Changing a nanobody against a DUF3305 domain-containing protein

The target is a DUF3305 domain-containing protein from unclassified Terasakiella.

Target sequence, possibly a single domain: MQIQETMPLGVLVERRKIDHPWQEFAWHVFGVLPGARDDADWETISMEEKQAVYLAKTMNVDLYQRETEGYKNNLESGQPAIFVVLRQGEEEDEHEVDPFLITACPYEAADYLESGEEIVEAVPMPDGVRIWVENFVREHHVEQKFKKRRLRRQEDGLARRIPVRGGRA

Starting nanobody sequence: QVQLVESGGGLVQPGGSLRLSCVDSRSSSILDTYNWYRQAPGKERELVAALLSSGVPIYADSVKGRFTISRDNAKNTVYLQMRDLKPEDTAVYYCNLRDGDTSRPGPWGQGTQVTVSS

Structure prediction before any mutation:
């Protein structure tokens, strides 16, 4: 059983016009938006000749106690980030990509780089989200060094503790 | 077409260091994402590190704190600095990119062998 907290974030996606013989547009993650509507569905935020920005959908960022080492690593990196995973959209869709996952855990994001098929991008973590993640880490994180040392002295033979990756079934 | 050439592999003792290089032979976008993967004999390929277009690095749990990924845009080169090498790090190391202009995956490099032996 794990402690978990959730915050909805809008996923902003950018479409750029590119000069390419077989591809008119390229897609990137533009950012995340706290307070976005739960029912967001590819709302146009701006539309210019070479760039469009859409609020593609609102998705949950979930925090798990087992991933607090990852959140701490992210926060201490000098570039706190939200990782966004995009996958190919359905063939008939005007929007060629589909946001599939957002996460504050770099290890969870790394799982989606294993195949090479998904797009993984990092965007700046909004200040309100950063404070929320910091508070979660402060409340729930046990330092690996302290935890490993205590376990060696007081429990049956486990020499180390490594946080489990944030994958879900 | 994109061609990636890995180099810097070799034989090293446990605890040693190596720096791998991945040279992109074309003029590349600074928005490219670069990944290092490795594959040991009889095992599936696994991610080692990635440098996202934002400059944010991602590391596999098994190499965190020991490996550092970086980029020198003037040389079109991505590096993997490996420290405190262990026998478990023995593998062929491959670099791969995602094209920052098109967001499409690019080809794999040919790989460079790293052997950590005592």
């Amino acid at each position: 059983m794990q402690i978990q907290e959730t915050m909805p974030l809008g996923v902003l996606v950018e479409r750029r016009k590119i000069d390419h013989p077989w591809q008119e547009f390229a897609w990137h993650v533009f950012g995340v938006l706290p307070g976005a509507r739960d029912d967001a569905d590819w709302e146009t935020i701006s539309m210019e000749e070479k760039q469009a920005v859409y609020l593609a959908k609102t998705m949950n960022v979930d925090l798990y106690q087992r991933e607090t080492e990852g959140y701490k690593n992210n926060l201490e990196s000098g570039q706190p980030a939200i990782f966004v995973v995009l996958r190919q959209g359905e063939e008939e869709d005007e929007h060629e990509v589909d946001p599939f996952l957002i996460t504050a855990c770099p290890y969870e994001a790394a799982d989606y780089l294993e195949s090479g098929e998904e797009i993984v991008e990092a965007v700046p973590m909004p200040d309100g989200v950063r404070i929320w993640v910091e508070n979660f880490v402060r409340e729930h994180h046990v330092e690996q060094k302290f935890k490993k040392r205590r376990l060696r002295r007081q429990e049956d033979g486990l020499a180390r503790r490594i946080p489990v990756r944030g994958g879900r079934a | 077409q994109v061609q990636l050439v890995e180099s810097g592999g070799g034989l090293v003792q446990p605890g040693g260091s190596l720096r791998l290089s991945c040279v992109d032979s074309r003029s590349s976008s600074i928005l490219d994402t670069y990944n290092w993967y490795r594959q040991a004999p009889g095992k599936e390929r696994e991610l080692v590190a990635a440098l996202l277009s934002s400059g944010v690095p991602i590391y596999a749990d098994s190499v965190k704190g020991r490996f550092t990924i970086s980029r020198d845009n003037a040389k079109n080169t991505v590096y993997l600095q490996m420290r405190d090498l262990k026998p478990e790090d023995t593998a062929v190391y491959y670099c791969n990119l995602r094209d920052g202009d098109t967001s499409r995956p690019g080809p794999w490099g040919q790989g460079t062998q790293v052997t950590v032996s005592s």

All structures and effects on binding here are computed predictions, not measurements.

1. Should the binder with V56T and I58M be expected to bind worse or better than the starting sequence?

Result: Far worse, by prediction. In the starting binder, these CDR2 residues both rest on target F83, with V56 also meeting target Q79 and A122, and I58 meeting target A110. The variant cannot be placed reliably on the target. A polar threonine and a flexible methionine may suit this largely hydrophobic patch poorly, but their effects cannot be separated. The start remains the parent sequence, on which the next variant is built.

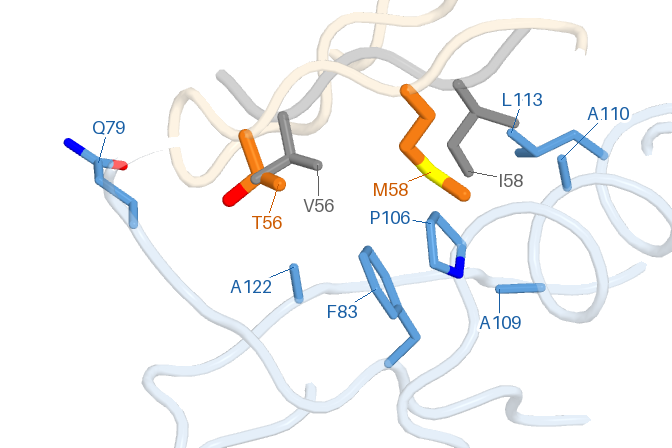
V56T and I58M near target Q79, F83, A110 and A122, with old side chains gray, new ones orange and target residues blue. Throughout, dashed lines are the polar contacts of just the one model drawn; the description keeps to bonds found in a majority of the models.

2. Are L31R and D101N together likely to strengthen binding?

Result: Yes, predicted binding improves. In CDR1, L31 only grazes target R16, whereas R31 forms a salt bridge with target E14 and both packs against and hydrogen-bonds to target H28, despite the like charge of R16 nearby. In CDR3, residue 101 lies loosely by target I18 and A26 before and after. The new contacts point toward the arginine, though neither change is tested alone. Both enter the parent sequence.

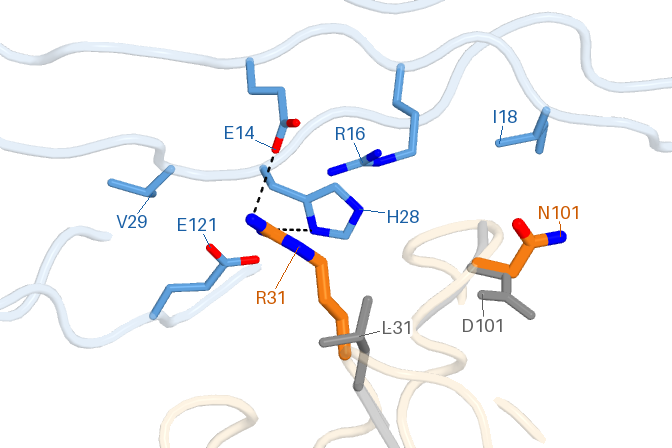
L31R and D101N with target E14, R16, I18 and H28.

3. What outcome would you anticipate from I58F, R98L and S103W?

Result: A large predicted decline, so the parent sequence stands. Binder I58 fits against target F83, A110 and L113. In CDR3, R98 hydrogen-bonds to the backbone of target G116, E117 and E118, and S103 to target H28 and the W27 backbone. No dependable bound structure emerges for the variant. Leucine cannot supply arginine's side-chain hydrogen bonds, and the two aromatic residues may crowd their sites, so any of the three could be responsible.

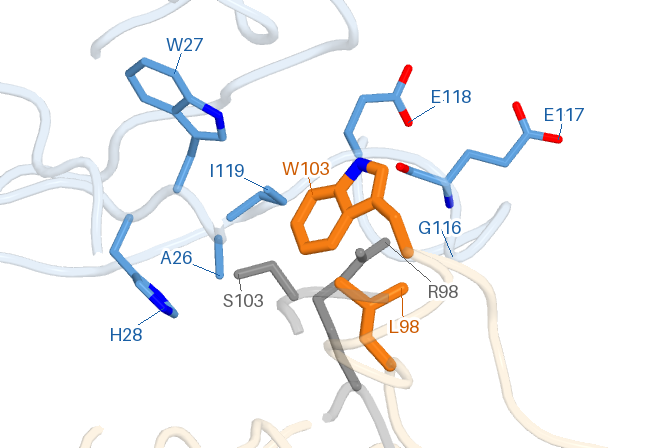
R98L and S103W overlaid on the parent's pose, with target W27, H28 and G116 through I119.

4. Does the S54G variant lose or gain predicted affinity relative to the parent sequence?

Result: Neither, and it is not kept. This CDR2 serine only brushes target Q79 and A122, and glycine still brushes Q79. Some contacts shift elsewhere, including the loss of binder R31's hydrogen bond to target H28, but the serine side chain itself appears to contribute little.

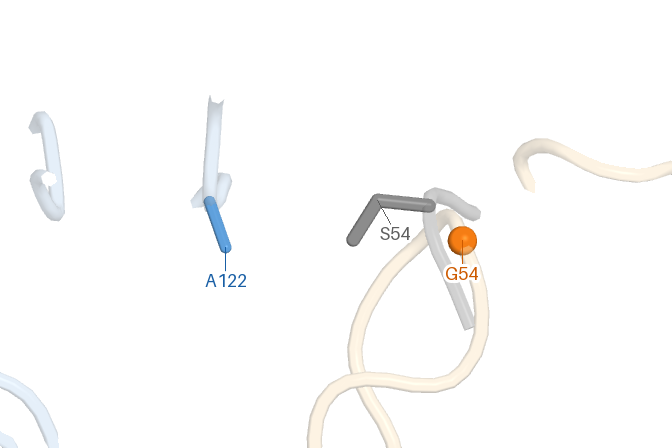
S54G beside target A122.

5. Is the S103Y variant modelled to bind more tightly than the parent sequence?

Result: Yes, tighter binding is predicted. Tyrosine keeps serine's hydrogen bonds to target H28 and the W27 backbone, adds one to target E121, and lies against target H28 and I119. Greater reach with a polar group retained plausibly explains the gain, which comes even though binder R31 loses its salt bridge to target E14. S103Y is carried forward.

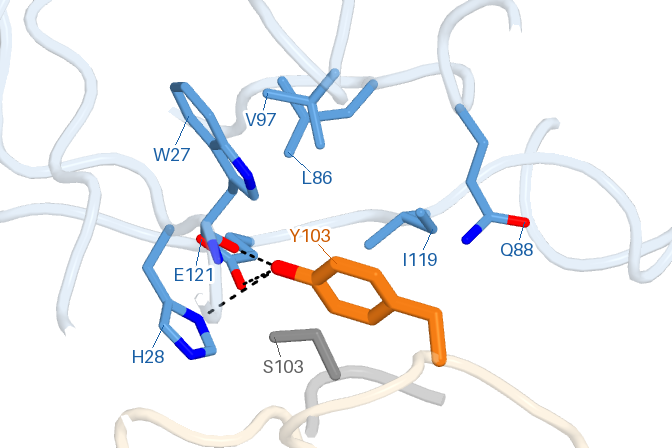
S103Y among target W27, H28, I119 and E121.

6. Which way does computed affinity move with G55D, Y103N and R104L?

Result: It stays about level, and the parent sequence is retained. Binder N103 preserves most of tyrosine's interactions, bonding to target E121 and the W27 backbone and packing against H28 and I119, though the hydrogen bond to H28 goes. The backbone of binder D55 bonds to target Q79, and binder L104 leans on target Q23, where R104 only skimmed target W22. Asparagine seems a workable substitute, although gains and losses could be cancelling.

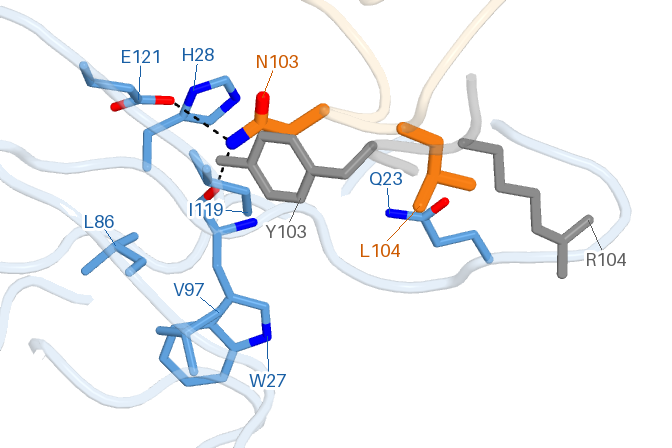
Y103N and R104L with target Q23, W27, H28, I119 and E121.

7. Should we expect N101R with R104L to bind worse or better than the parent sequence?

Result: Much worse in the prediction, and both changes are dropped. Binder N101 sits against target I18 and A26, with its backbone bonded to target Q23. R101 contacts target I18 and H20 and lacks that bond, while L104 finds no consistent partner. Since R104L was tolerated in variant 6, suspicion falls on N101R, though this pair does not isolate it.

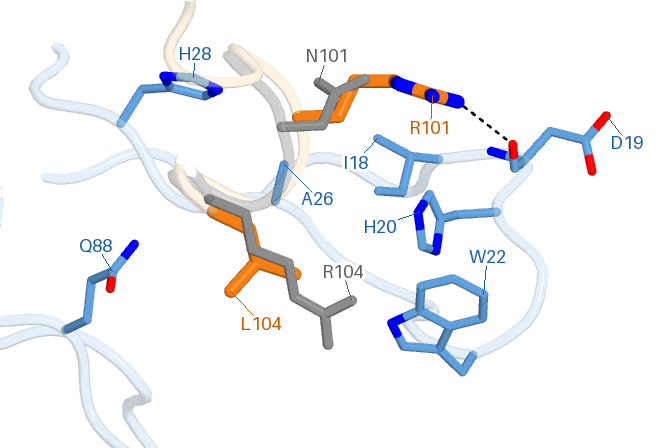
N101R and R104L near target I18, H20, W22 and A26.

8. Is V56L likely to strengthen binding?

Result: No, it is predicted to be roughly neutral, and valine stays. Leucine still covers target Q79 and F83 but leaves A122. Binder I58 also loses touch with target L113, while binder R31 regains its salt bridge to target E14. The site apparently accepts a slightly larger hydrophobic side chain without rewarding it.

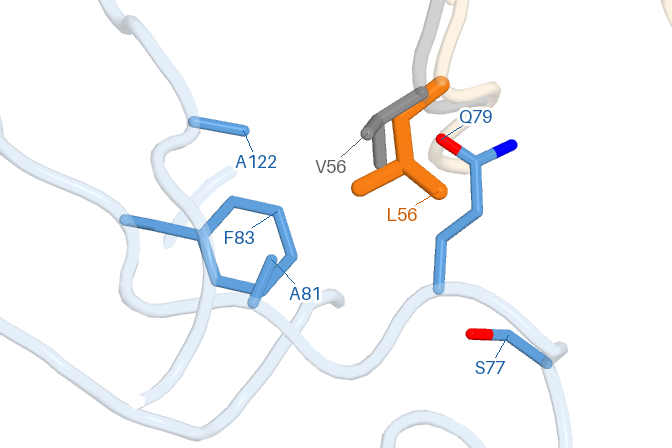
V56L with target Q79, F83 and A122.

9. If you tried S54G with T102D, what would you anticipate for binding?

Result: A steep predicted decline, leaving the parent sequence as it is. Binder T102 nestles against target H20 and Q23 and bonds through its backbone to target Q88. Aspartate hardly reaches H20 and Q23, and binder Y103 loses its hydrogen bonds to target H28 and E121. Position 54 remains peripheral, and S54G was neutral in an earlier parent, so the likelier cause is a charge at 102 unsettling CDR3.

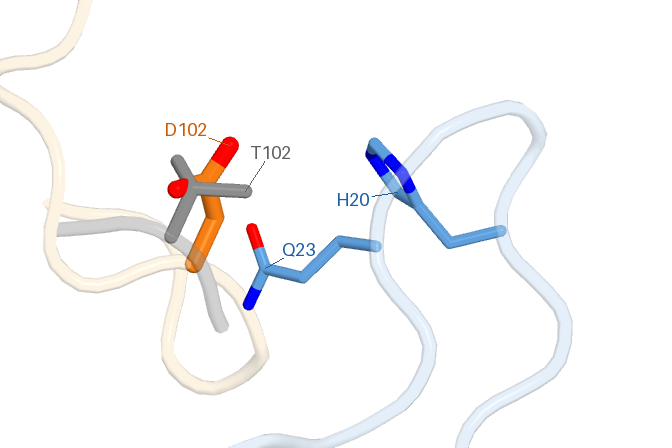
T102D beside target H20 and Q23.

10. Does N101R alone lose or gain predicted affinity?

Result: It loses a great deal and is not kept. The variant has no trustworthy placement on the target, so its contacts cannot explain the loss. One possibility is that, in this parent sequence, the long charged side chain disturbs the loop shape that lets binder N101 meet target I18, Q23 and A26. The change is harmful here even without R104L.

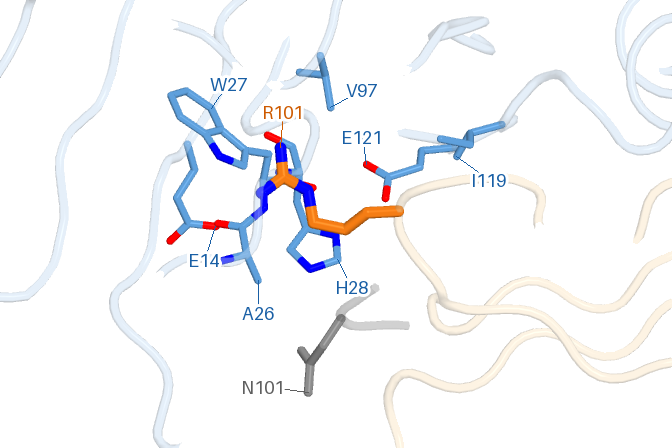
N101R overlaid on the parent's pose, with target E14, A26, W27 and H28.

11. Is the Y103V variant expected to bind more tightly than the parent sequence?

Result: No, predicted binding is far weaker, and tyrosine stays. The modelled complex is too uncertain to read, but valine has no side-chain group to replace tyrosine's hydrogen bonds to target H28, E121 and the W27 backbone. Serine and asparagine are both accommodated at 103, which suggests that lost polarity, or valine's branched shape, matters more than its smaller size.

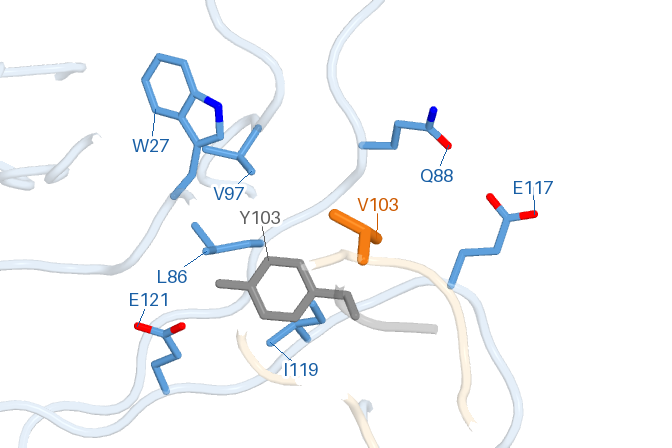
Y103V with target W27, I119 and E121.

12. In which direction do R31N and N101S move the computed affinity?

Result: Sharply downward, and neither is carried forward. In the parent sequence, R31 packs against and bonds to target H28, while N101 engages target I18, Q23 and A26. The shorter replacements may fail to reach these partners, but without a reliable bound structure or separate tests, the loss cannot be assigned to either.

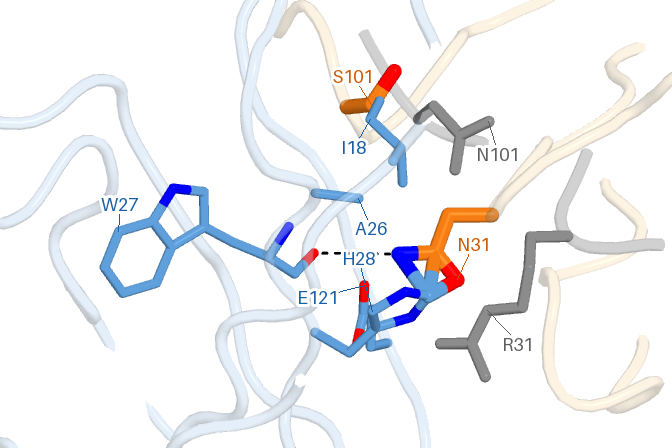
R31N and N101S near target I18, A26 and H28.

13. Should the N101I variant be expected to bind worse or better than the parent sequence?

Result: Far worse, as modelled, so it is set aside. Isoleucine touches target I18 and H20, giving up asparagine's contact with target A26 and the backbone hydrogen bond to target Q23. Arginine makes the same exchange in variant 7. Hydrophobic contact with target I18 therefore seems insufficient to hold this version of CDR3 in a favorable shape.

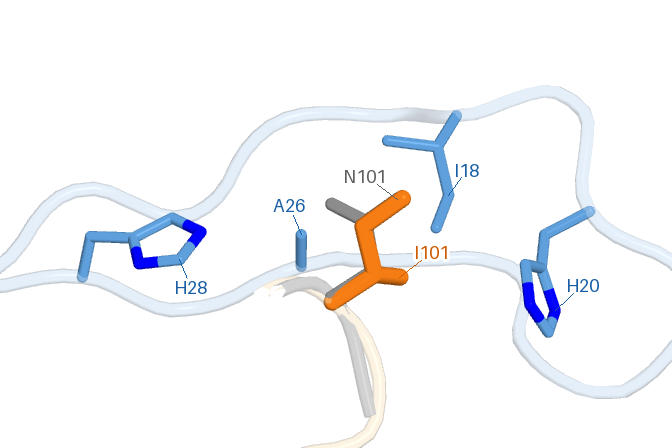
N101I among target I18, H20, A26 and H28.

14. Are R31Y and R104F likely to strengthen binding?

Result: No, they are predicted to weaken it greatly, and the parent sequence stands. Binder Y31 bonds to target R16 and packs against R16 and H28, but lacks arginine's hydrogen bond to H28. F104 makes no lasting contact, where R104 had very little. Binder Y103 also loses its bonds to target H28 and E121, so a disrupted polar network may be the cost, though either change could cause it.

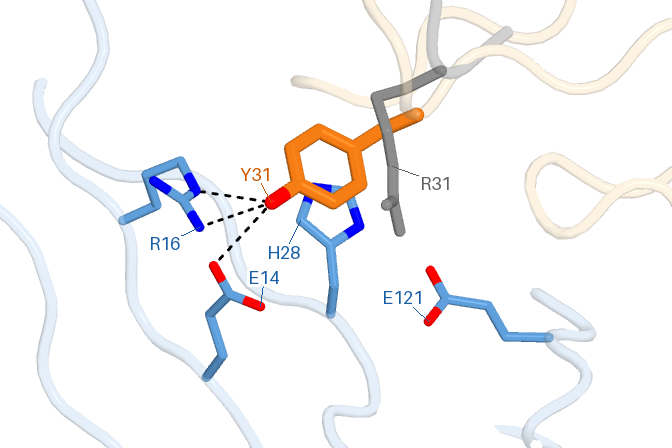
R31Y with target E14, R16, H28 and E121.

15. What outcome would you anticipate from Y59I, N101R and Y103N?

Result: A predicted improvement, and all three are kept. Binder R101 now hydrogen-bonds to the backbone of target D19. N103 retains tyrosine's bonds to target H28, E121 and the W27 backbone, along with the packing against H28 and I119. In CDR2, residue 59 is marginal before and after, with isoleucine just grazing target Y107. Binder R31 recovers its salt bridge to target E14, although it also does so in variant 7. Since N101R alone is strongly unfavorable, its effect depends on the accompanying changes. Perhaps the smaller residue at 103 lets the loop accommodate arginine, but a role for Y59I cannot be excluded.

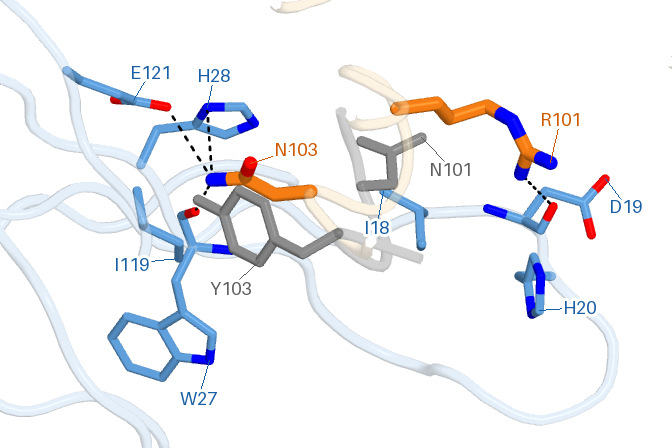
N101R and Y103N with target D19, W27, H28, I119 and E121.

Variant 15 is the best design overall and is predicted to bind far better than the start, with a confidently modelled interface. Its net changes are L31R, Y59I, D101R and S103N.

Final sequence: QVQLVESGGGLVQPGGSLRLSCVDSRSSSIRDTYNWYRQAPGKERELVAALLSSGVPIIADSVKGRFTISRDNAKNTVYLQMRDLKPEDTAVYYCNLRDGRTNRPGPWGQGTQVTVSS

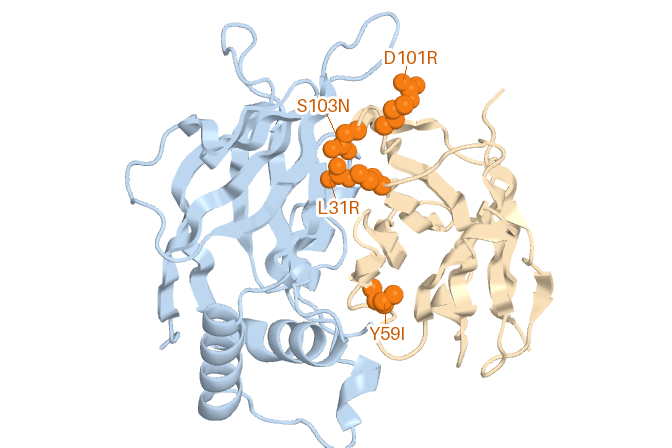
The whole final complex, with the target pale blue, the binder pale orange and side chains that differ from the start as orange spheres.

The predictions favor a binder that combines a hydrophobic patch with a polar network. Binder L47, L52, V56 and I58 supply aliphatic side chains to the surface around target F83, A110, L113 and A122, and leucine also serves at 56. In the framework, Y37 bonds to the backbone of target L113 and K64 pairs with target E69, though neither is varied here.

On the polar side, the favored binder has arginine at 31 for target E14 and H28, arginine at 98 for the backbone of target G116 to E118, and threonine at 102 against target H20 and Q23. Position 103 does best with a hydrogen-bonding side chain, tyrosine or asparagine, that reaches both target E121 and the W27 backbone. At 101, asparagine is favored alongside binder Y103, while arginine succeeds only in the company of I59 and N103.

The predictions argue against valine at 103, isoleucine at 101 and N101R alone. Less directly, because these come in combinations, they disfavor aspartate at 102 and replacing binder R31, I58 or R98.